A nanobody against the transcriptional regulatory protein TetR

The surface this nanobody covers on TetR, a transcriptional regulatory protein from Actinomycetes, is built mostly from helices, with a short stretch of loop. It mixes aliphatic side chains and methionines with both acidic and basic residues. All the structures here are models, and every effect on binding comes from calculation rather than experiment.

Target sequence: MAVGGPGTDSSIPYAPPSPRPLRADARRNRDQILAAALETFAREGHSVSLDEIARRAGVGPGTVHRHFPTKEALFEAVVITRIQRLTEKARSLTAMPDPAAALFDFLFDVLDEGAVKKDLVDALIGAGVDVGEVTGAATRGLDEVLGVLLSRAQEAGIRQDVTVTELMAVMASTLIATRRSGHDPGLSRRVLRIFCDGLRAG

Starting nanobody sequence: QVQLQESGGGLVQAGGSLRLSCAASGSIYRIYAMGWYRQAPGKQREFVAISLAGLTDYAGSVKGRFTISRDNAKNTVYLQMNSLEPEDTAVYYCNVDNFWFEYWGQGTQVTVSA

Modelled complex:
Amino acid sequence: MAVGGPGTDSSIPYAPPSPRPLRADARRNRDQILAAALETFAREGHSVSLDEIARRAGVGPGTVHRHFPTKEALFEAVVITRIQRLTEKARSLTAMPDPAAALFDFLFDVLDEGAVKKDLVDALIGAGVDVGEVTGAATRGLDEVLGVLLSRAQEAGIRQDVTVTELMAVMASTLIATRRSGHDPGLSRRVLRIFCDGLRAG
Amino acid sequence: QVQLQESGGGLVQAGGSLRLSCAASGSIYRIYAMGWYRQAPGKQREFVAISLAGLTDYAGSVKGRFTISRDNAKNTVYLQMNSLEPEDTAVYYCNVDNFWFEYWGQGTQVTVSA
Repeated sequence: MAVGGPGTDSSIPYAPPSPRPLRADARRNRDQILAAALETFAREGHSVSLDEIARRAGVGPGTVHRHFPTKEALFEAVVITRIQRLTEKARSLTAMPDPAAALFDFLFDVLDEGAVKKDLVDALIGAGVDVGEVTGAATRGLDEVLGVLLSRAQEAGIRQDVTVTELMAVMASTLIATRRSGHDPGLSRRVLRIFCDGLRAG
Repeated sequence: QVQLQESGGGLVQAGGSLRLSCAASGSIYRIYAMGWYRQAPGKQREFVAISLAGLTDYAGSVKGRFTISRDNAKNTVYLQMNSLEPEDTAVYYCNVDNFWFEYWGQGTQVTVSA
């Protein structure tokens, strides 16, 4: 509790709908739960229970269920957060002194992200969630930052005849090929590295 | 959600031709790939053709006989199937991929009689 007040507030039972002085604690608990879920799903997939996520987050099981009444609500928040973190990383890369390296680092991050979250997205689609609708704003933000990274790289010598659309088409191609060939993430990374070398050579 | 409407299937004699189409509608932000798969009775679904960023690829069994094309303004993909053989008999499914997720159509039956 960041806010102190005189009187009898300590005698009121703690319940999820507590109004003002618990907002910072509620946000901290939500962030702890989300961080634990992000780590767990990246390592172990989405089969881990909400109660186990609560344990890993260091919060009570009732707290998890108050913030995420269903696993689908948690999955949705995880997917959105992963896209937002990728976009935040891309924004920080726009300030780096080597624009070509910044672009290439980001393309590998995008490829890795596309490969990792498929199980969560498939679960959301299976539950009837319109994933395109719920992720659309985050995806547009990502596309905008990629445009900035590409433009900066081109000012620094990367070939001028490549568009954001073509970059994403290459990313989609490598990911689709991985899905069709079963399981060879090394192939996807090698294909992308060859493409990035081509962007330098002009 | 993206909704896929397939059409153009039917019964045809060996050596004949059909043209399949699949129109994508709904909450379409971006579509990178559109393609076709097929499933014969008792067999696994198999790749037929894909259109991605103006590039095309085909299963070896249909190369030279099938042609995929795409109208991006209509979000529609076509499969021109020539020199059809009884082995091409299957349910043909449209597939759409926007990098983050993929959608499948309901399928359209193609039957090639001897």

Residues are numbered sequentially along each chain, not by an antibody scheme. Each design is made from the best one so far, the incumbent, and compared with it. The starting nanobody is the first incumbent.

1. Against the target, the D57K variant, changed in CDR2, is predicted to perform worse than the incumbent. Binder D57 forms a salt bridge with target R180, and with lysine there the nanobody cannot be placed reliably. The likely reason is electrostatic, since the change removes an attraction and would set a positive charge beside an arginine. D57 stays.

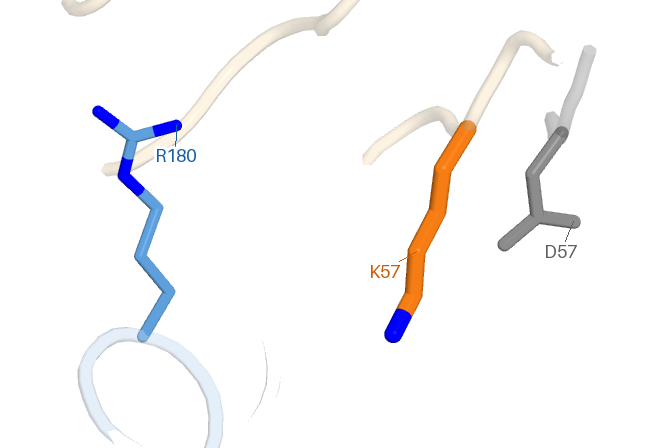
D57K is shown with target R180, with the old side chain in gray, the new one in orange and the target in blue. Each close-up shows one of several predicted models, with close polar atoms joined by dashes; only those that persist from model to model count as bonds in the text.

2. The computed verdict on S27R and R30G in CDR1, with I50V and L52Q in CDR2, is much poorer binding. In the incumbent, S27 hydrogen-bonds to target D130, R30 pairs with target D143, and I50 and L52 rest against target I176 and S173 respectively. The variant has no dependable pose. Glycine necessarily gives up the salt bridge and valine shortens a hydrophobic side chain, but the loss cannot be assigned to any one change. None is kept.

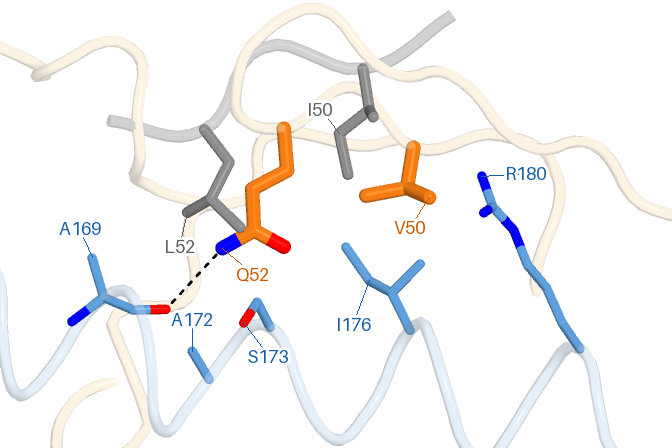
L52Q and I50V are shown with target A169, A172, S173, I176 and R180.

3. Once D97Y is made in CDR3, the modelled interaction with the target is undermined. Binder D97 lies against target I176 and forms a salt bridge with target R179. Tyrosine removes the charge and needs considerably more room. Either could matter, and the new complex is too uncertain to separate them, so the aspartate remains.

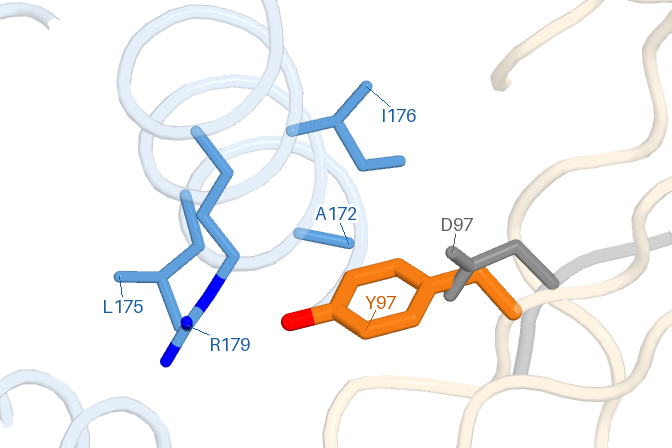
D97Y is shown with target A172, L175, I176 and R179.

4. With Y29F and A33K in CDR1, D57A in CDR2 and D97N in CDR3, the predicted grip on the target loosens greatly. These changes remove the hydroxyl through which Y29 can bond to target D143, along with the charges that D57 and D97 offer to target R180 and R179. They also put a long, charged lysine where A33 only grazes target I176. No clear binding mode emerges. An accumulation of lost polar pairings is plausible, though the lysine could also contribute, and the set is dropped.

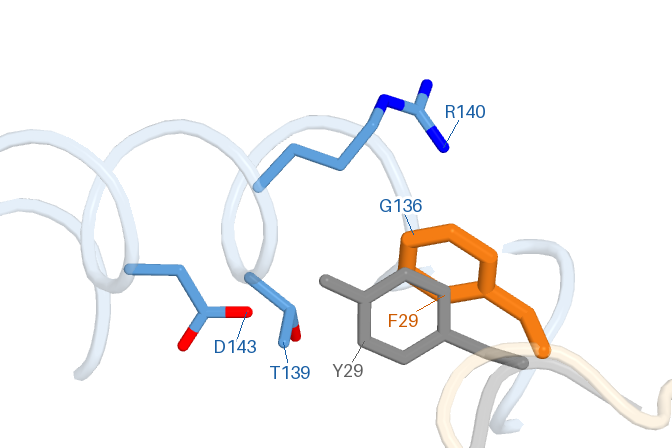
Y29F is shown with target G136, T139, R140 and D143.

5. If Y32N is introduced into CDR1, binding is expected to weaken. The ring of binder Y32 covers target M168, A169 and A172, a nonpolar patch on one helix. Asparagine is smaller and more polar, so it probably covers that patch poorly, although the model does not settle on a position for this variant. Y32 is retained.

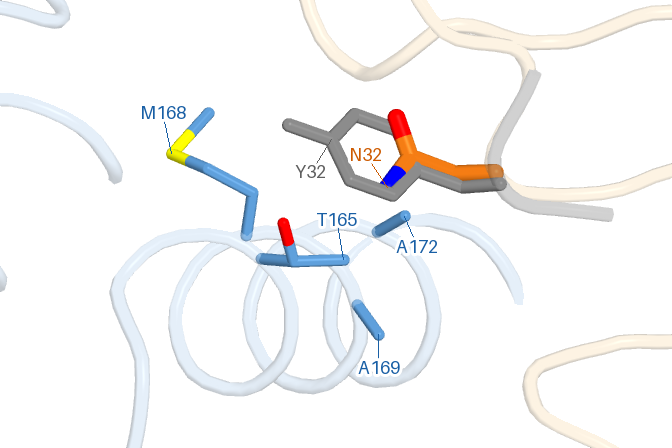
Y32N is shown with target T165, M168, A169 and A172.

6. Made on its own, Y29F in CDR1 is predicted to perform worse than the incumbent. Binder Y29 lies along target T139 and R140 and hydrogen-bonds to D143. The variant's placement is uncertain, but phenylalanine differs only in lacking the hydroxyl, which suggests that the hydrogen bond matters here as well as the ring. The starting nanobody is still the incumbent.

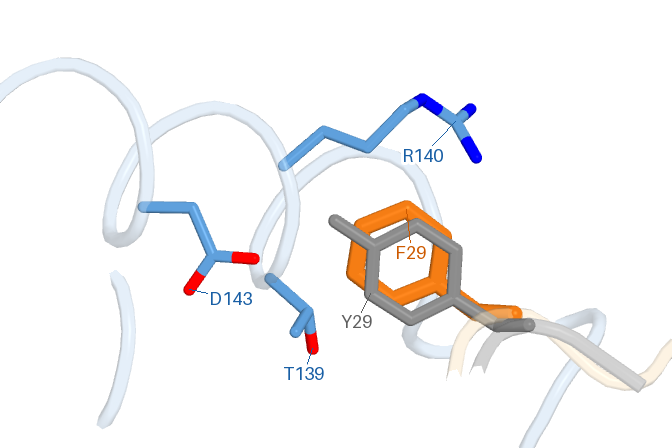
Y29F is shown with target T139, R140 and D143.

7. For F101Y in CDR3, the computed verdict is improved binding. Binder F101 touches target V121, V131 and G132. The tyrosine keeps the contacts with both valines but no longer meets G132 in this model, while over in CDR1, R30 gains a hydrogen bond to target T165. The ring still suits the hydrophobic valines, but the added hydroxyl has no evident partner, so the local contacts do not explain the gain. F101Y is carried forward in the new incumbent.

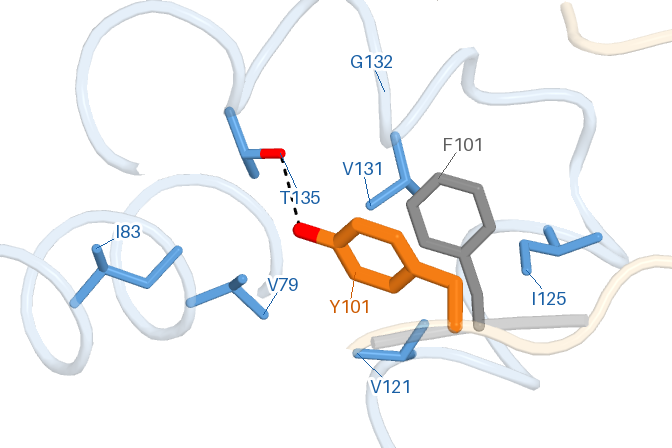
F101Y is shown with target residues including V121, I125, V131 and G132.

8. Once I28T in CDR1, A53F in CDR2, and W100F and the reversion Y101F in CDR3 are made, the modelled interaction is severely undermined. Binder I28 has no consistent contact with the target, and A53 only brushes target A169. W100, by contrast, reaches target V110, E113, K117, T139 and L142, a spread that a smaller ring might not span. The reversion also undoes the previous gain, and phenylalanine at 53 might crowd the helix. With no trustworthy pose these remain possibilities, and the incumbent stands.

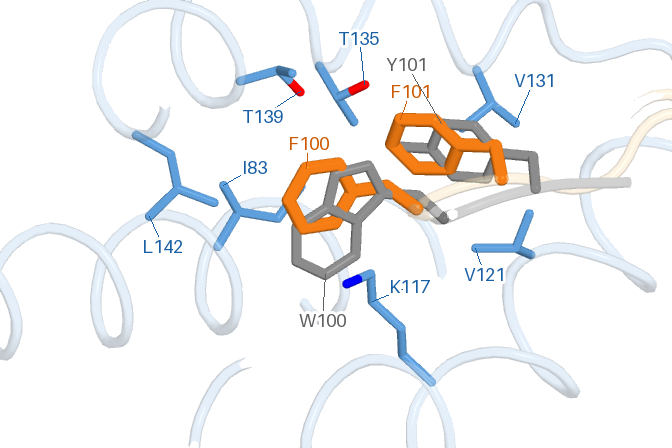
W100F and Y101F are shown with target residues including K117, V121, V131, T139 and L142.

9. With Y29F and Y32W in CDR1 and F99W and Y101H in CDR3, the predicted grip loosens sharply. Every position stays aromatic, yet the complex is no longer well defined. Y29F, already unfavorable alone, removes the bond to target D143. Larger rings replace Y32, beside target M168 and A169, and F99, enclosed by target V110, G114, M168, M171, A172 and L175. Histidine offers target V121 and V131 a more polar surface. Aromatic residues are apparently not freely interchangeable here, though the individual costs are unresolved, and none of the changes is kept.

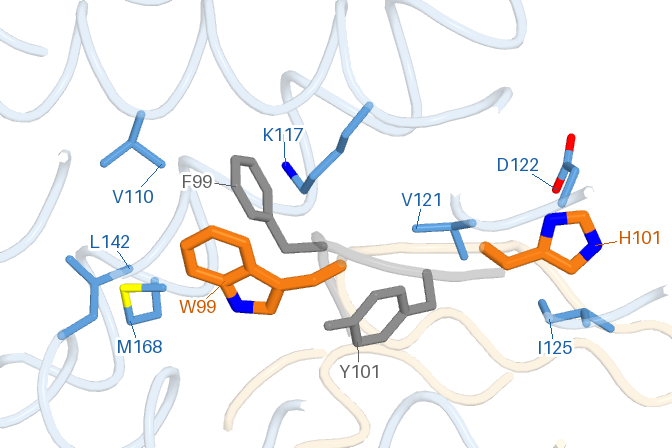
F99W and Y101H are shown with target residues including V110, K117, V121, I125 and M168.

10. If F99L is introduced into CDR3, binding is expected to weaken. Leucine still touches target A172 and L175, but it loses the phenylalanine's contacts with V110, G114, M168 and M171. Binder I50 also comes away from target I176. Hydrophobicity alone seems insufficient at 99, where the flat phenyl ring appears to have the reach to bridge the helices on either side. F99 stays.

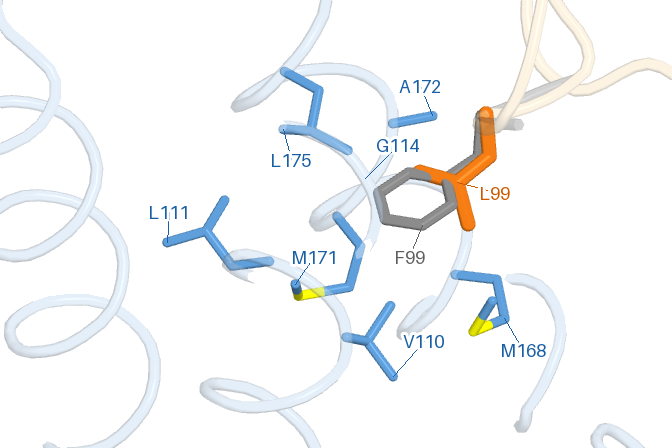
F99L is shown with target V110, L111, G114, M168, M171, A172 and L175.

11. The Y32G variant, changed in CDR1, is predicted to perform far worse than the incumbent. Binder Y32 rests on target M168 and A169, and glycine leaves no side chain to cover them. It may also make the loop more flexible. No reliable arrangement is found, but together with Y32N the result suggests that this patch needs the cover the tyrosine provides. The change is discarded.

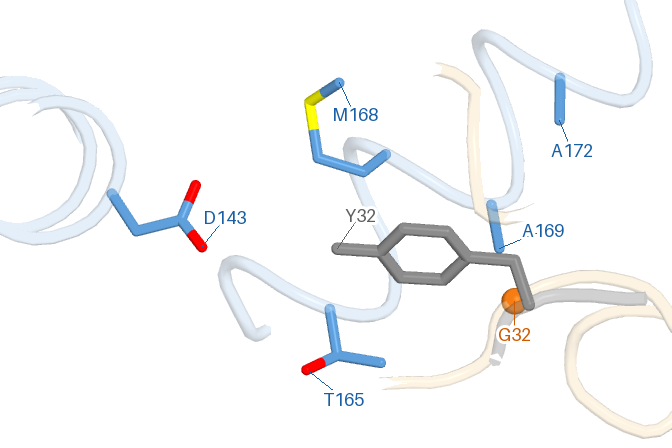
Y32G is shown with target D143, T165, M168, A169 and A172.

12. The computed verdict on F99R in CDR3 is greatly worsened binding. Binder F99 occupies the nonpolar pocket lined by target V110, M168, M171 and L175. Arginine there would have to shed water from its charged group among side chains that cannot compensate for it. That is the probable cost, although the variant cannot be positioned with any certainty. The incumbent is unchanged.

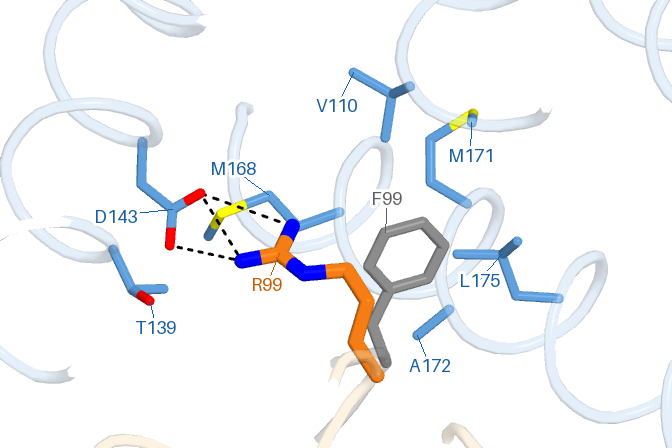
F99R is shown with target residues including V110, M168, M171, A172 and L175.

13. Once L52V is made in CDR2, the modelled interaction with the target is strengthened. Both leucine and valine sit against target S173, so the contacts offer no clear explanation. A compact, beta-branched side chain may fit more easily beside this small residue or steady the binder's own backbone, but that is conjecture. L52V joins F101Y in the incumbent.

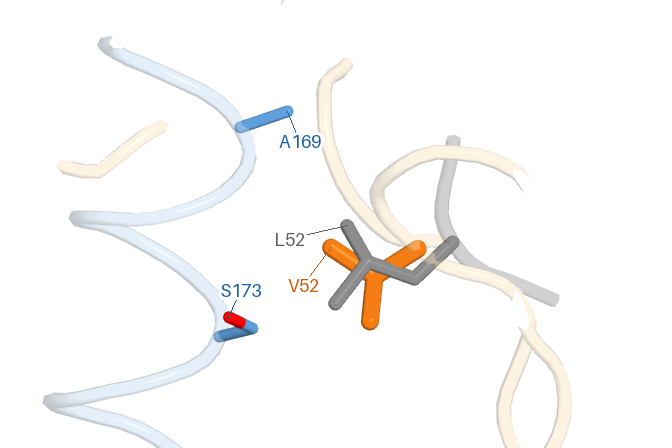
L52V is shown with target A169 and S173.

14. With I50L and D57E in CDR2 and E102D and Y103R in CDR3, the predicted grip on the target tightens. Each new residue keeps its predecessor's partners. L50 meets target I176, E57 forms the salt bridge with target R180, and R103 lies against target I125, perhaps through its aliphatic stem. D102 pairs with target K118 while remaining near the like-charged D122. Elsewhere, binder W100 gains contact with target M168, and Y101 with target I125. This hints at a better-seated CDR3, but no single change can take the credit. All four are carried forward.

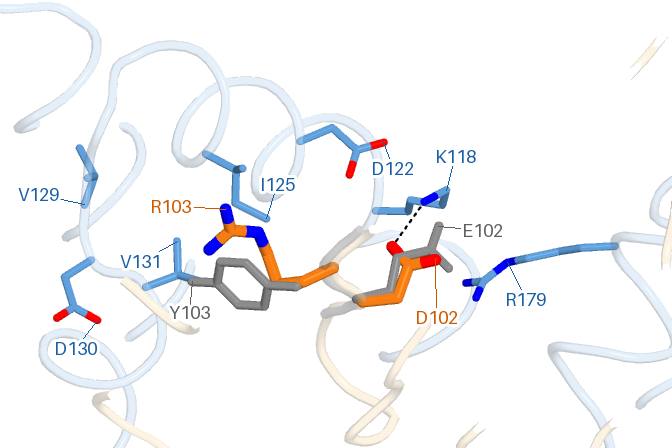
E102D and Y103R are shown with target residues including K118, D122 and I125.

15. If S27R, Y29K and Y32H are introduced into CDR1, along with D102E in CDR3, binding is expected to weaken greatly. In the incumbent, S27 hydrogen-bonds to target D130, Y29 lies against target R140 and bonds to D143, and Y32 covers target T165, M168 and A169. Lysine at 29 could in principle pair with D143, but it lacks the ring and would approach R140. D102E preserves the charge that faces target K118, which makes CDR1 the likelier source of the loss, though the changes are not separated and the pose is unresolved. The set is rejected.

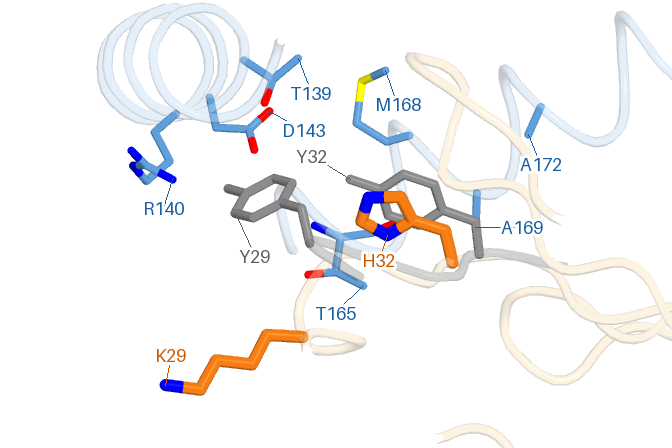
Y32H and Y29K are shown with target residues including R140, D143, T165, M168 and A169.

The best design overall is design 14, which carries I50L, L52V, D57E, F101Y, E102D and Y103R. It is predicted to bind far better than the starting nanobody, and its interface is modelled with confidence.

Final nanobody sequence: QVQLQESGGGLVQAGGSLRLSCAASGSIYRIYAMGWYRQAPGKQREFVALSVAGLTEYAGSVKGRFTISRDNAKNTVYLQMNSLEPEDTAVYYCNVDNFWYDRWGQGTQVTVSA

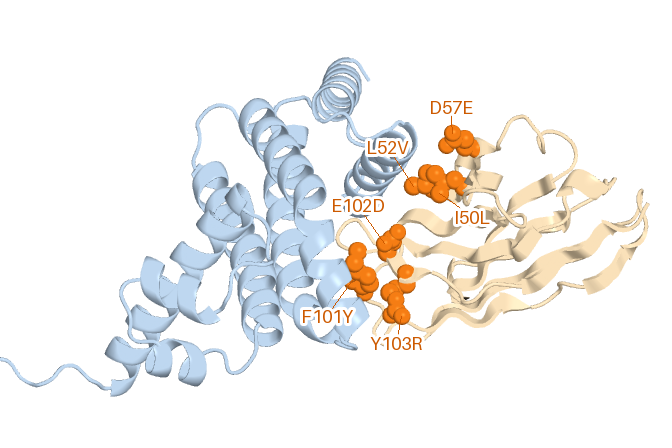
The whole final complex is shown with the target in pale blue, the binder in pale orange and the side chains that differ from the start as orange spheres.

Against this target, the predictions favor an interface centered on the aromatic residues of CDR3. Phenylalanine is preferred at 99, in the pocket formed by target V110, G114, M168, M171, A172 and L175. Tyrosine is preferred over phenylalanine at 101, against target V121, I125 and V131. Between them, W100 makes broad contact across several helices, although it is never changed alone. In CDR1 the models favor tyrosine at 29, with its hydroxyl available to target D143, and tyrosine at 32, over target M168 and A169.

Around this core, the favored design has aliphatic residues in CDR2, with leucine at 50 on target I176 and the compact valine at 52 beside target A169 and S173. Its polar groups complement the target: an acid at 57 faces R180, an acid at 102 faces K118, R30 pairs with D143 and S27 bonds to D130. Of these, only position 57 is tested in isolation. Aspartate is also preferred to tyrosine at 97, even though its salt bridge to target R179 is absent from the final model.

The predictions argue against a positive charge at 57, a smaller or charged residue at 99, a small residue at 32 and loss of the hydroxyl at 29. They favor mostly conservative changes that preserve the aromatic core and its surrounding polar pairings while adjusting the fit.